The target is a LuxR family transcriptional regulator from Collinsella.

Target sequence: MGRAPDQADAVPLETPELSFDDRLDGFVAAFGLTKRERDVLEALVVSDDSVQDVAAALFLSRSTLYRHIASINKKTGAASRVALINFFWSWTPQD

Starting binder sequence: SPEERRLRLLRAAKIRAAIYRNRLRKAFRTGASPEEIEELKEEFFSNERELFGLKGIPEAFEKAYQAYLANRGLSSREIFALFDEAVREAPQ

Computed backbone of the complex, before any changes:
């Protein structure tokens, strides 16, 4: 039996628009983000939560989280956390 | 205070539920193996149970974890429903 019963379930139909998963993976690849930076970016963009709550969700100290945000900003050219989030949601892959 | 700590834990759990819901959706879309999908489900529930402890957490989290332990074959629809319920649960 090659596939789990979960694969037989109705997975929510993805629209033709760029899915969150495709946007995240594309963004990570385009800017060379590490796996850890991907997890941080993912947590930052799934909600409008405070840095404290994001850090708690990732089992990180606030200082460690800020270090990752600074690294992501440097790689993406974003000037701030707010700019990074806005850039992520406006970003689309170039073929 | 205990109430403030509970609220912070609930907000953190909401963020994590959103993350794992998206990761599960991706795993299904990309054809991850049954073992990979089950590992992701287990990681989420084990972390949330440990993070919360059992007292003072939304009943939906505990219900989802007990259902997961009793039947590791929960469908993705059931898992998404449990995630959504847990994310929306009011603290009081």
């Amino acid at each position: 039996m090659g596939r789990a019963p979960d694969q037989a379930d109705a997975v929510p139909l993805e629209t033709p628009e760029l899915s969150f998963d495709d946007r995240l993976d594309g963004f990570v690849a385009a800017f060379g983000l590490t796996k850890r930076e991907r997890d941080v970016l993912e947590a930052l963009v799934v909600s409008d939560d405070s840095v404290q709550d994001v850090a708690a969700a990732l089992f990180l100290s606030r200082s460690t989280l800020y270090r990752h945000i600074a690294s992501i900003n440097k790689k993406t050219g974003a000037a701030s956390r707010v700019a990074l989030i806005n850039f992520f949601w406006s970003w689309t892959p170039q073929d | 205070s205990p109430e403030e700590r509970r609220l912070r834990l609930l907000r953190a759990a909401k963020i994590r539920a959103a993350i794992y819901r998206n990761r599960l959706r991706k795993a299904f879309r990309t054809g991850a193996s049954p073992e990979e999908i089950e590992e992701l489900k287990e990681e989420f529930f084990s972390n949330e149970r440990e993070l919360f402890g059992l007292k003072g957490i939304p009943e939906a989290f505990e219900k989802a974890y007990q259902a997961y332990l009793a039947n590791r074959g929960l469908s993705s629809r059931e898992i998404f429903a449990l995630f959504d319920e847990a994310v929306r649960e009011a603290p009081q």

All structures and changes in binding described here are computed predictions, not measurements.

## Mutant 1: R11M and K26I

Both substitutions fall in the binder's first helix. R11 lies against target D53 and forms a salt bridge with it, while K26 touches target D21, pairs with D25 and sits near the like-charged R38. For binding to the target, the pair is predicted to be detrimental. The mutant has no reliable placement on the target. Losing positive charges that face aspartates is a plausible cause, though the effects of the two substitutions cannot be separated.

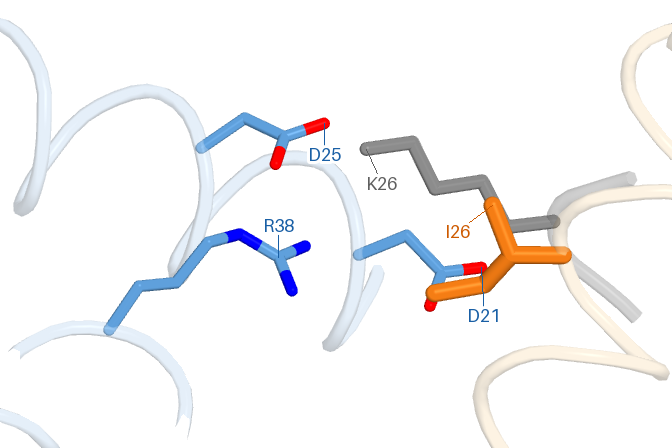
K26I overlaid on the earlier design's pose near target D21, D25 and R38, with the old side chain in gray, the new one in orange and target residues in blue. Here and below, any dashes link polar atoms that lie close in one sampled model; the text counts only contacts that most of the models share.

## Mutant 2: I19H

Binder I19, in helix 1, rests against target E42 and A43. With I19H, the binder is expected to end up binding worse than the starting design. Its bound position is uncertain, so the histidine's contacts are unknown. A flat, polar ring may be a poor replacement for a branched aliphatic side chain here.

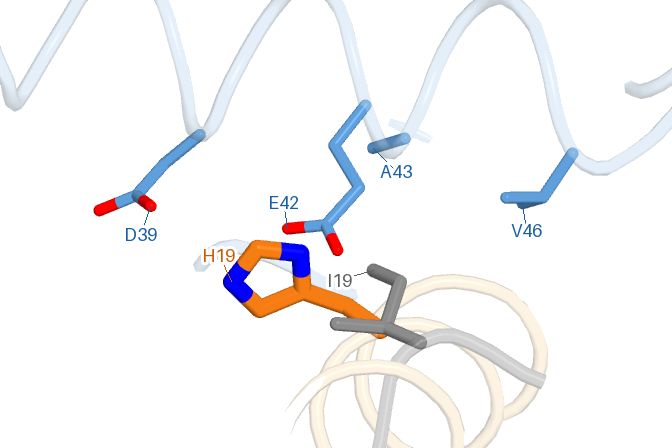
I19H overlaid on the earlier pose, with target D39, E42, A43 and V46.

## Mutant 3: I15N

I15 of binder helix 1 nestles among target D49, D53, V54 and A57. The predicted affinity conferred by I15N trails that of the best design so far. No dependable bound structure emerges. Asparagine is smaller and polar, and probably gives up the hydrophobic contact with V54 and A57.

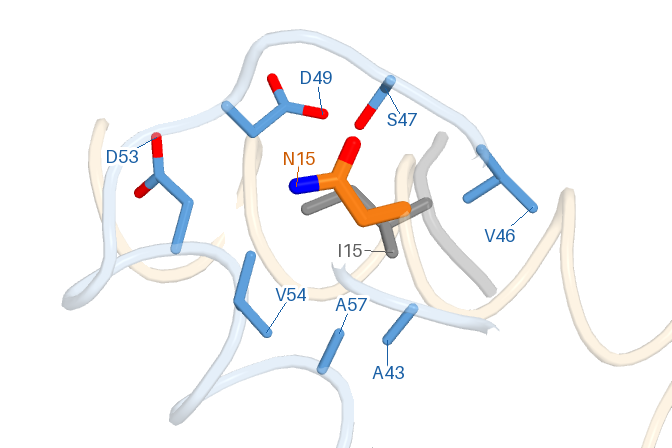
I15N superimposed on the earlier pose, with target residues including D49, D53, V54 and A57.

## Mutant 4: R11E

R11E reverses the charge of the binder residue that pairs with target D53. For binding, the substitution is computed to be detrimental. The binder's position becomes uncertain, but a glutamate in the original arrangement would lose the salt bridge and probably be repelled by D53.

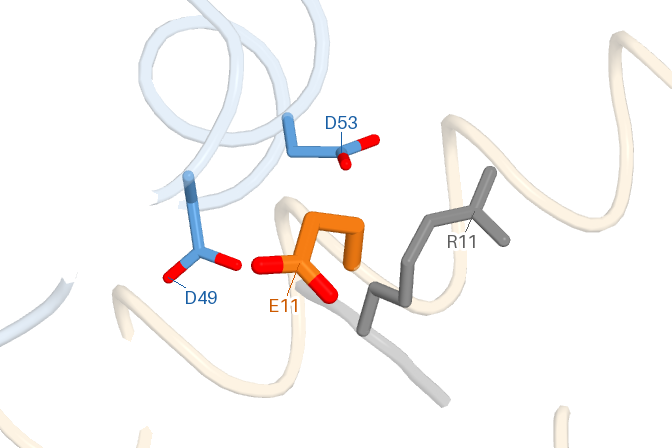
R11E overlaid on the earlier pose, beside target D49 and D53.

## Mutant 5: R11Y and F28W

Tyrosine replaces the binder arginine facing target D53, and tryptophan replaces F28, a helix 1 residue with no consistent target contact. With these substitutions, the binder ends up with weaker predicted binding. Neither new ring can be placed against the target with confidence. The lost salt bridge is a likely factor, but this mutant alone cannot apportion the effect.

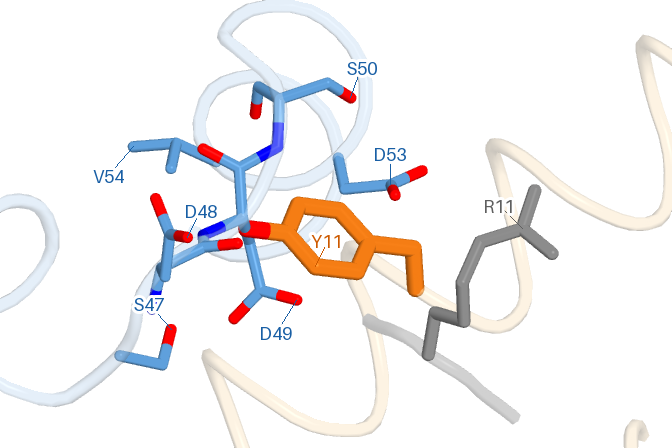
R11Y superimposed on the earlier pose, with target S47, D48, D49, S50, D53 and V54.

## Mutant 6: I15R

I15R puts a long, positive side chain where the binder's isoleucine meets target D49, D53, V54 and A57. The modelled affinity falls short of that of the best design so far. The complex is poorly defined. Although the aspartates might seem to invite an arginine, the result suggests that compact nonpolar packing matters more at this spot.

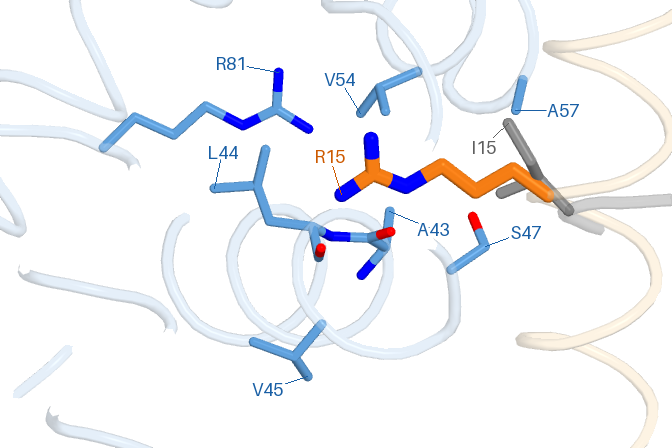
I15R overlaid on the earlier pose, with target residues including A43, V54, A57 and R81.

## Mutant 7: F28R

Binder F28, which has no regular partner on the target, becomes arginine. For binding to the target, F28R is predicted to be neutral, and it is not carried forward. The arginine finds no lasting contact either, which may explain why so great a change in chemistry matters so little.

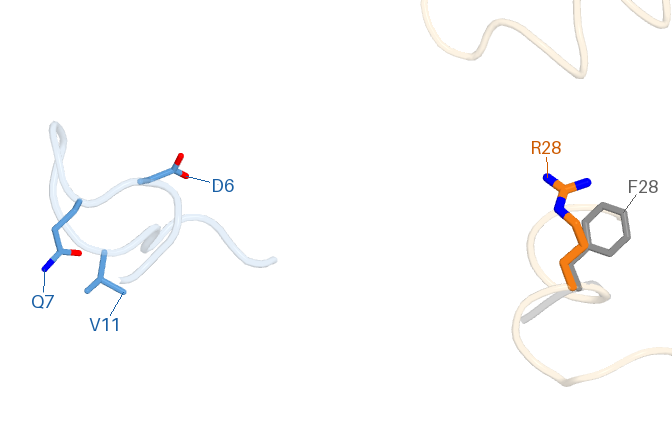
F28R, shown with target D6, Q7 and V11.

## Mutant 8: R16Y

R16, in binder helix 1, donates a hydrogen bond to the backbone of target A57 and lies against A57 and F59. As for R16Y, the binder is predicted to bind worse. Where it would sit is unclear. Tyrosine could in principle pack with F59, but its rigid ring may be unable to reproduce the arginine's backbone hydrogen bond.

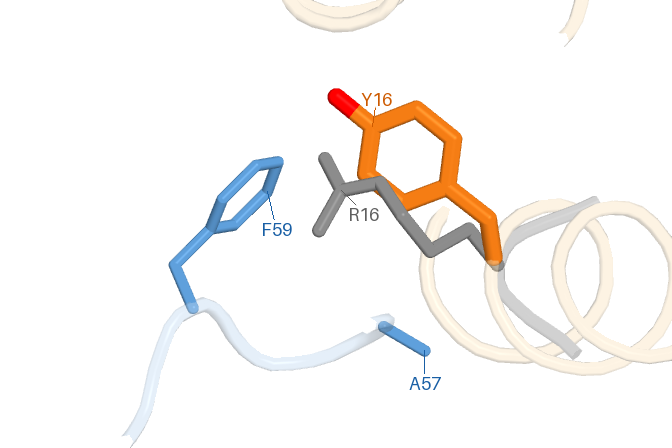
R16Y, shown with target A57 and F59.

## Mutant 9: R11Y and P34F

R11Y, at the binder's salt bridge to target D53, is combined with P34F in helix 2, where the proline makes no sustained target contact. The computed affinity of this pair trails that of the best design so far. The prediction settles on no trustworthy arrangement. Sharing R11Y with mutant 5 points toward that substitution, although P34F may also contribute.

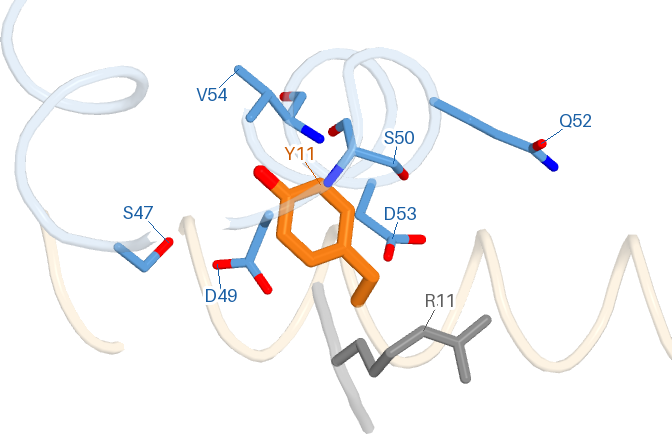
R11Y overlaid on the earlier pose, with target residues including D49, Q52, D53 and V54.

## Mutant 10: R11Y and K14Y

Binder R11 and K14 lie about a turn apart on helix 1 and form salt bridges with target D53 and D49, respectively. Replacing both with tyrosine is predicted to be detrimental to binding. The tyrosines' contacts cannot be assigned reliably. Removing both charges presumably weakens the attraction to this acidic patch, but the share due to K14Y is unknown.

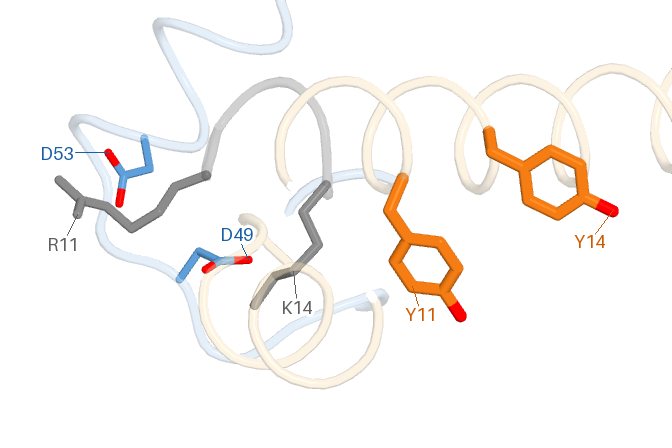
R11Y and K14Y superimposed on the earlier pose, beside target D49 and D53.

## Mutant 11: F28K

Lysine replaces binder F28, which does not steadily engage the target. With F28K, the binder is expected to bind about as well as before, and the substitution is not kept. Unlike F28R, this mutant has an uncertain bound position, so it offers weaker evidence. Both results suggest that a positive charge here adds little.

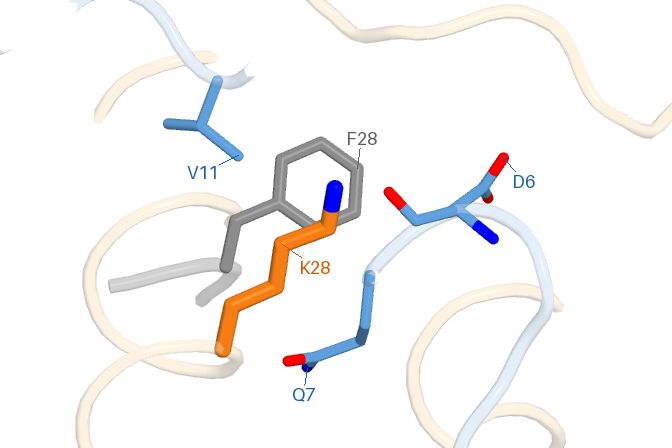
F28K overlaid on the earlier pose, with target D6, Q7 and V11.

## Mutant 12: I15K

I15K places a flexible, positive side chain at the binder position surrounded by target D49, D53, V54 and A57. Its predicted affinity is below that of the best design so far. No clear binding mode is found. As with arginine, any attraction to the aspartates apparently fails to make up for the isoleucine's fit.

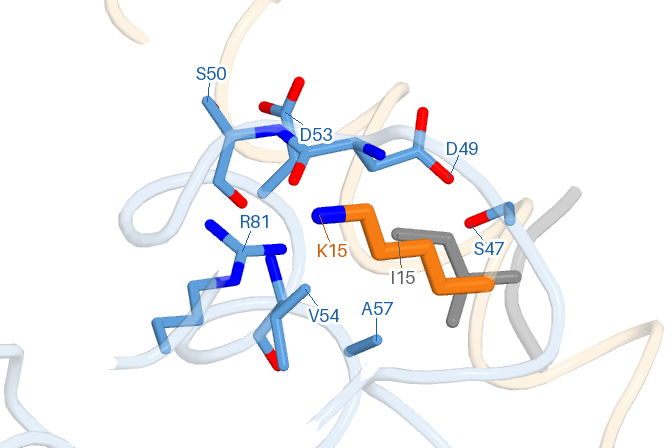
I15K superimposed on the earlier pose, with target residues including D49, D53, V54, A57 and R81.

## Mutant 13: I15Y

The same binder isoleucine, packed between the target's aspartates and its V54 and A57, becomes tyrosine. For binding, I15Y is modelled as detrimental. The placement is again unreliable. Small polar, long charged and bulky aromatic replacements all fare worse, which suggests that the site selects for both shape and hydrophobicity.

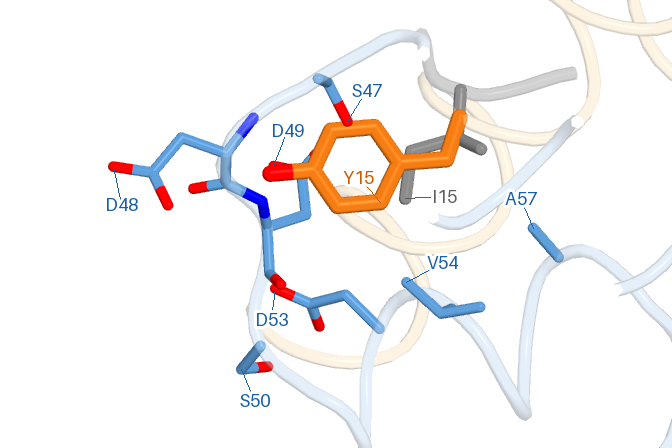
I15Y overlaid on the earlier pose, with target residues including S47, D49, D53, V54 and A57.

## Mutant 14: K26M

Binder K26 touches target D21 and forms a salt bridge with target D25, close to the target's R38. As for K26M, the binder ends up with poorer predicted binding. The methionine's contacts are uncertain. It keeps much of lysine's length without the charge, so the attraction to D25 probably outweighs any repulsion from R38. That reading also fits mutant 1.

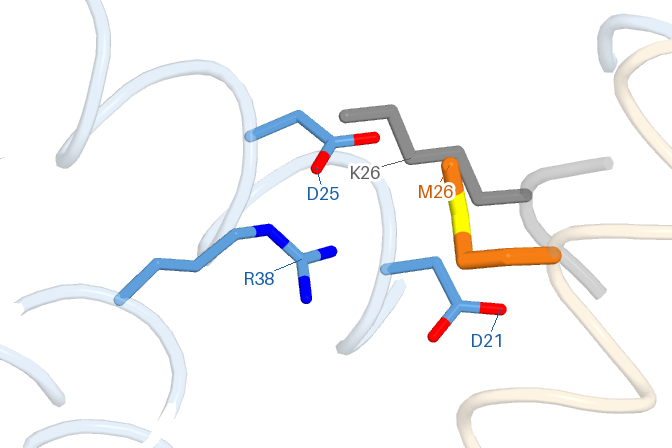
K26M, shown with target D21, D25 and R38.

## Mutant 15: R11Y

Here tyrosine replaces binder R11, the partner of target D53, with no accompanying substitution. The affinity expected from R11Y trails that of the best design so far, which is still the starting design. The bound arrangement remains unresolved. R11Y is thus enough to lower predicted binding, probably through the lost salt bridge, and could account for mutants 5, 9 and 10.

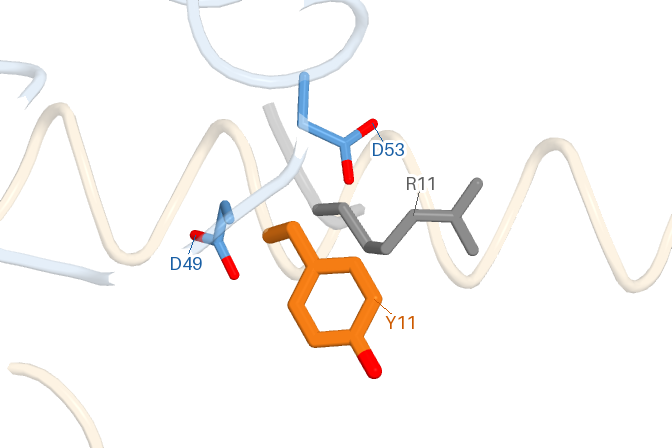
R11Y, shown with target D49 and D53.

## Mutant 16: R25L

Binder R25, in helix 1, only grazes target D21. For binding to the target, R25L is predicted to be strongly beneficial, and this mutant becomes the best design so far. The binder shifts on the target, yet the leucine makes no persistent contact with it, so direct contacts do not explain the gain. Leucine may steady the helix or ease the crowding of positive charges around binder K26 and R29, but both ideas are conjecture.

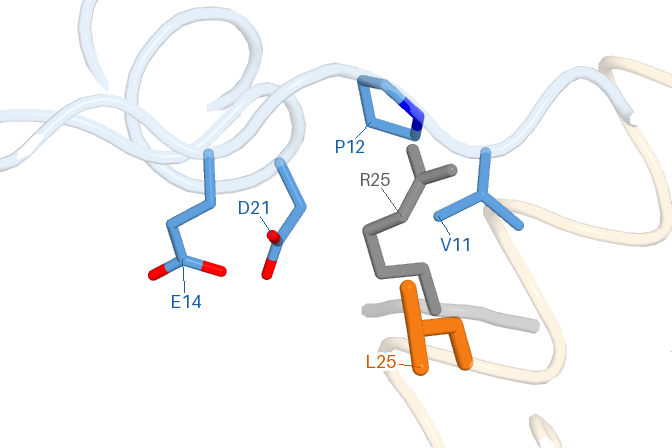
R25L, shown with target V11, P12, E14 and D21.

## Mutant 17: F28Y and F80L

On top of R25L, binder F28 in helix 1 gains a hydroxyl group and F80 in helix 4 becomes the smaller leucine. Neither phenylalanine is in regular contact with the target. With this pair, the binder is predicted to bind better, and both substitutions are carried forward. The new residues also lack stable target contacts, leaving the gain unexplained at the interface. An adjustment of the binder's own packing is possible, and neither substitution can be credited alone.

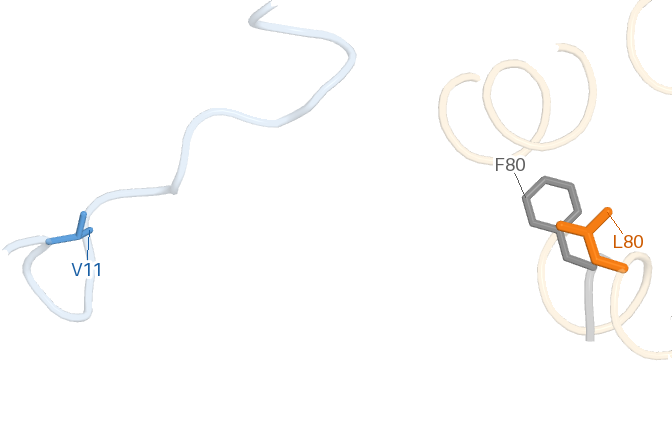
F80L, shown with target V11.

## Mutant 18: R11K

In the design carrying R25L, F28Y and F80L, binder R11 still lies against target D53 and forms a salt bridge with it. R11K keeps the charge on a shorter side chain. Its predicted affinity falls far below that of the best design so far. The lysine touches D53, but the salt bridge is gone. Positive charge alone therefore seems insufficient, and the pairing probably depends on arginine's reach and its flat, hydrogen-bonding guanidinium group.

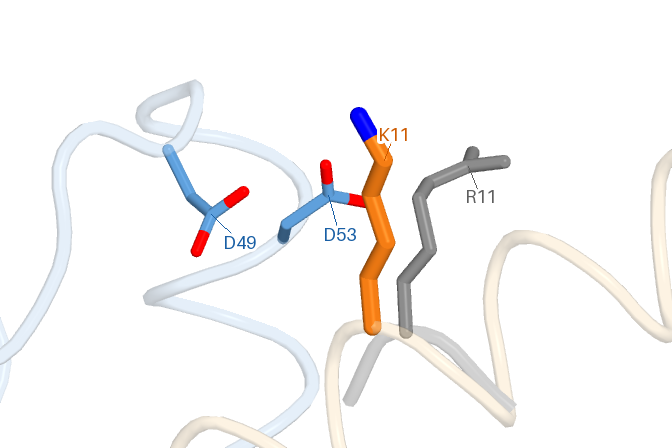
R11K, shown with target D49 and D53.

## The final design and what the target favors

The best design overall carries R25L, F28Y and F80L. It is predicted to bind far better than the starting design, and its interface is modelled with confidence.

Final binder sequence: SPEERRLRLLRAAKIRAAIYRNRLLKAYRTGASPEEIEELKEEFFSNERELFGLKGIPEAFEKAYQAYLANRGLSSREILALFDEAVREAPQ

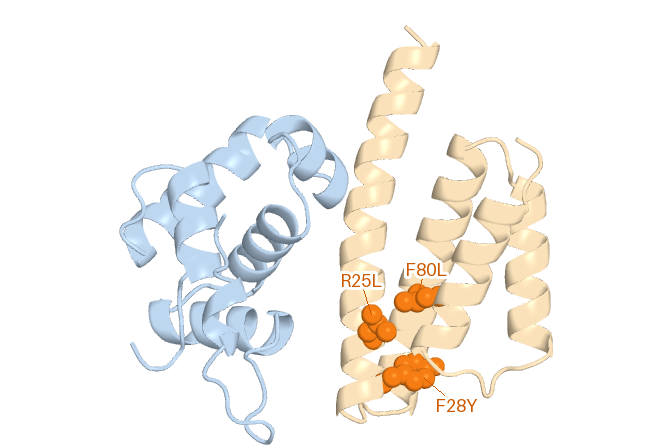
The whole final complex, with the target in pale blue, the binder in pale orange and the side chains changed by R25L, F28Y and F80L as orange spheres.

The predictions favor a binder that presents one helix with a nonpolar center and positive side chains on either side. In the center, binder A12 meets target A56 and A57, A18 meets V46, I19 meets E42 and A43, and I15 fits among D49, D53, V54 and A57. Isoleucine is preferred to every replacement tried at 15 and 19, although other aliphatic residues are untested.

Around that center, the predictions favor arginine at binder position 11 for target D53, arginine at 16 for the A57 backbone and F59, and lysine at 26 for D25. Binder R23 also pairs with target D39 and E42, and binder R29 with target D21, but neither is probed by substitution. The starting salt bridge from binder K14 to target D49 is absent from the final interface, so it may be dispensable.

The changes to avoid, by these predictions, are polar, charged or bulky residues in place of the central isoleucines, tyrosine at 16, loss of the charge at 26, and replacement of R11, even by lysine. The predicted gains come from positions with little or no direct target contact: leucine at 25, and tyrosine at 28 together with leucine at 80. The favored approach is to preserve the binding face and vary the residues that support it.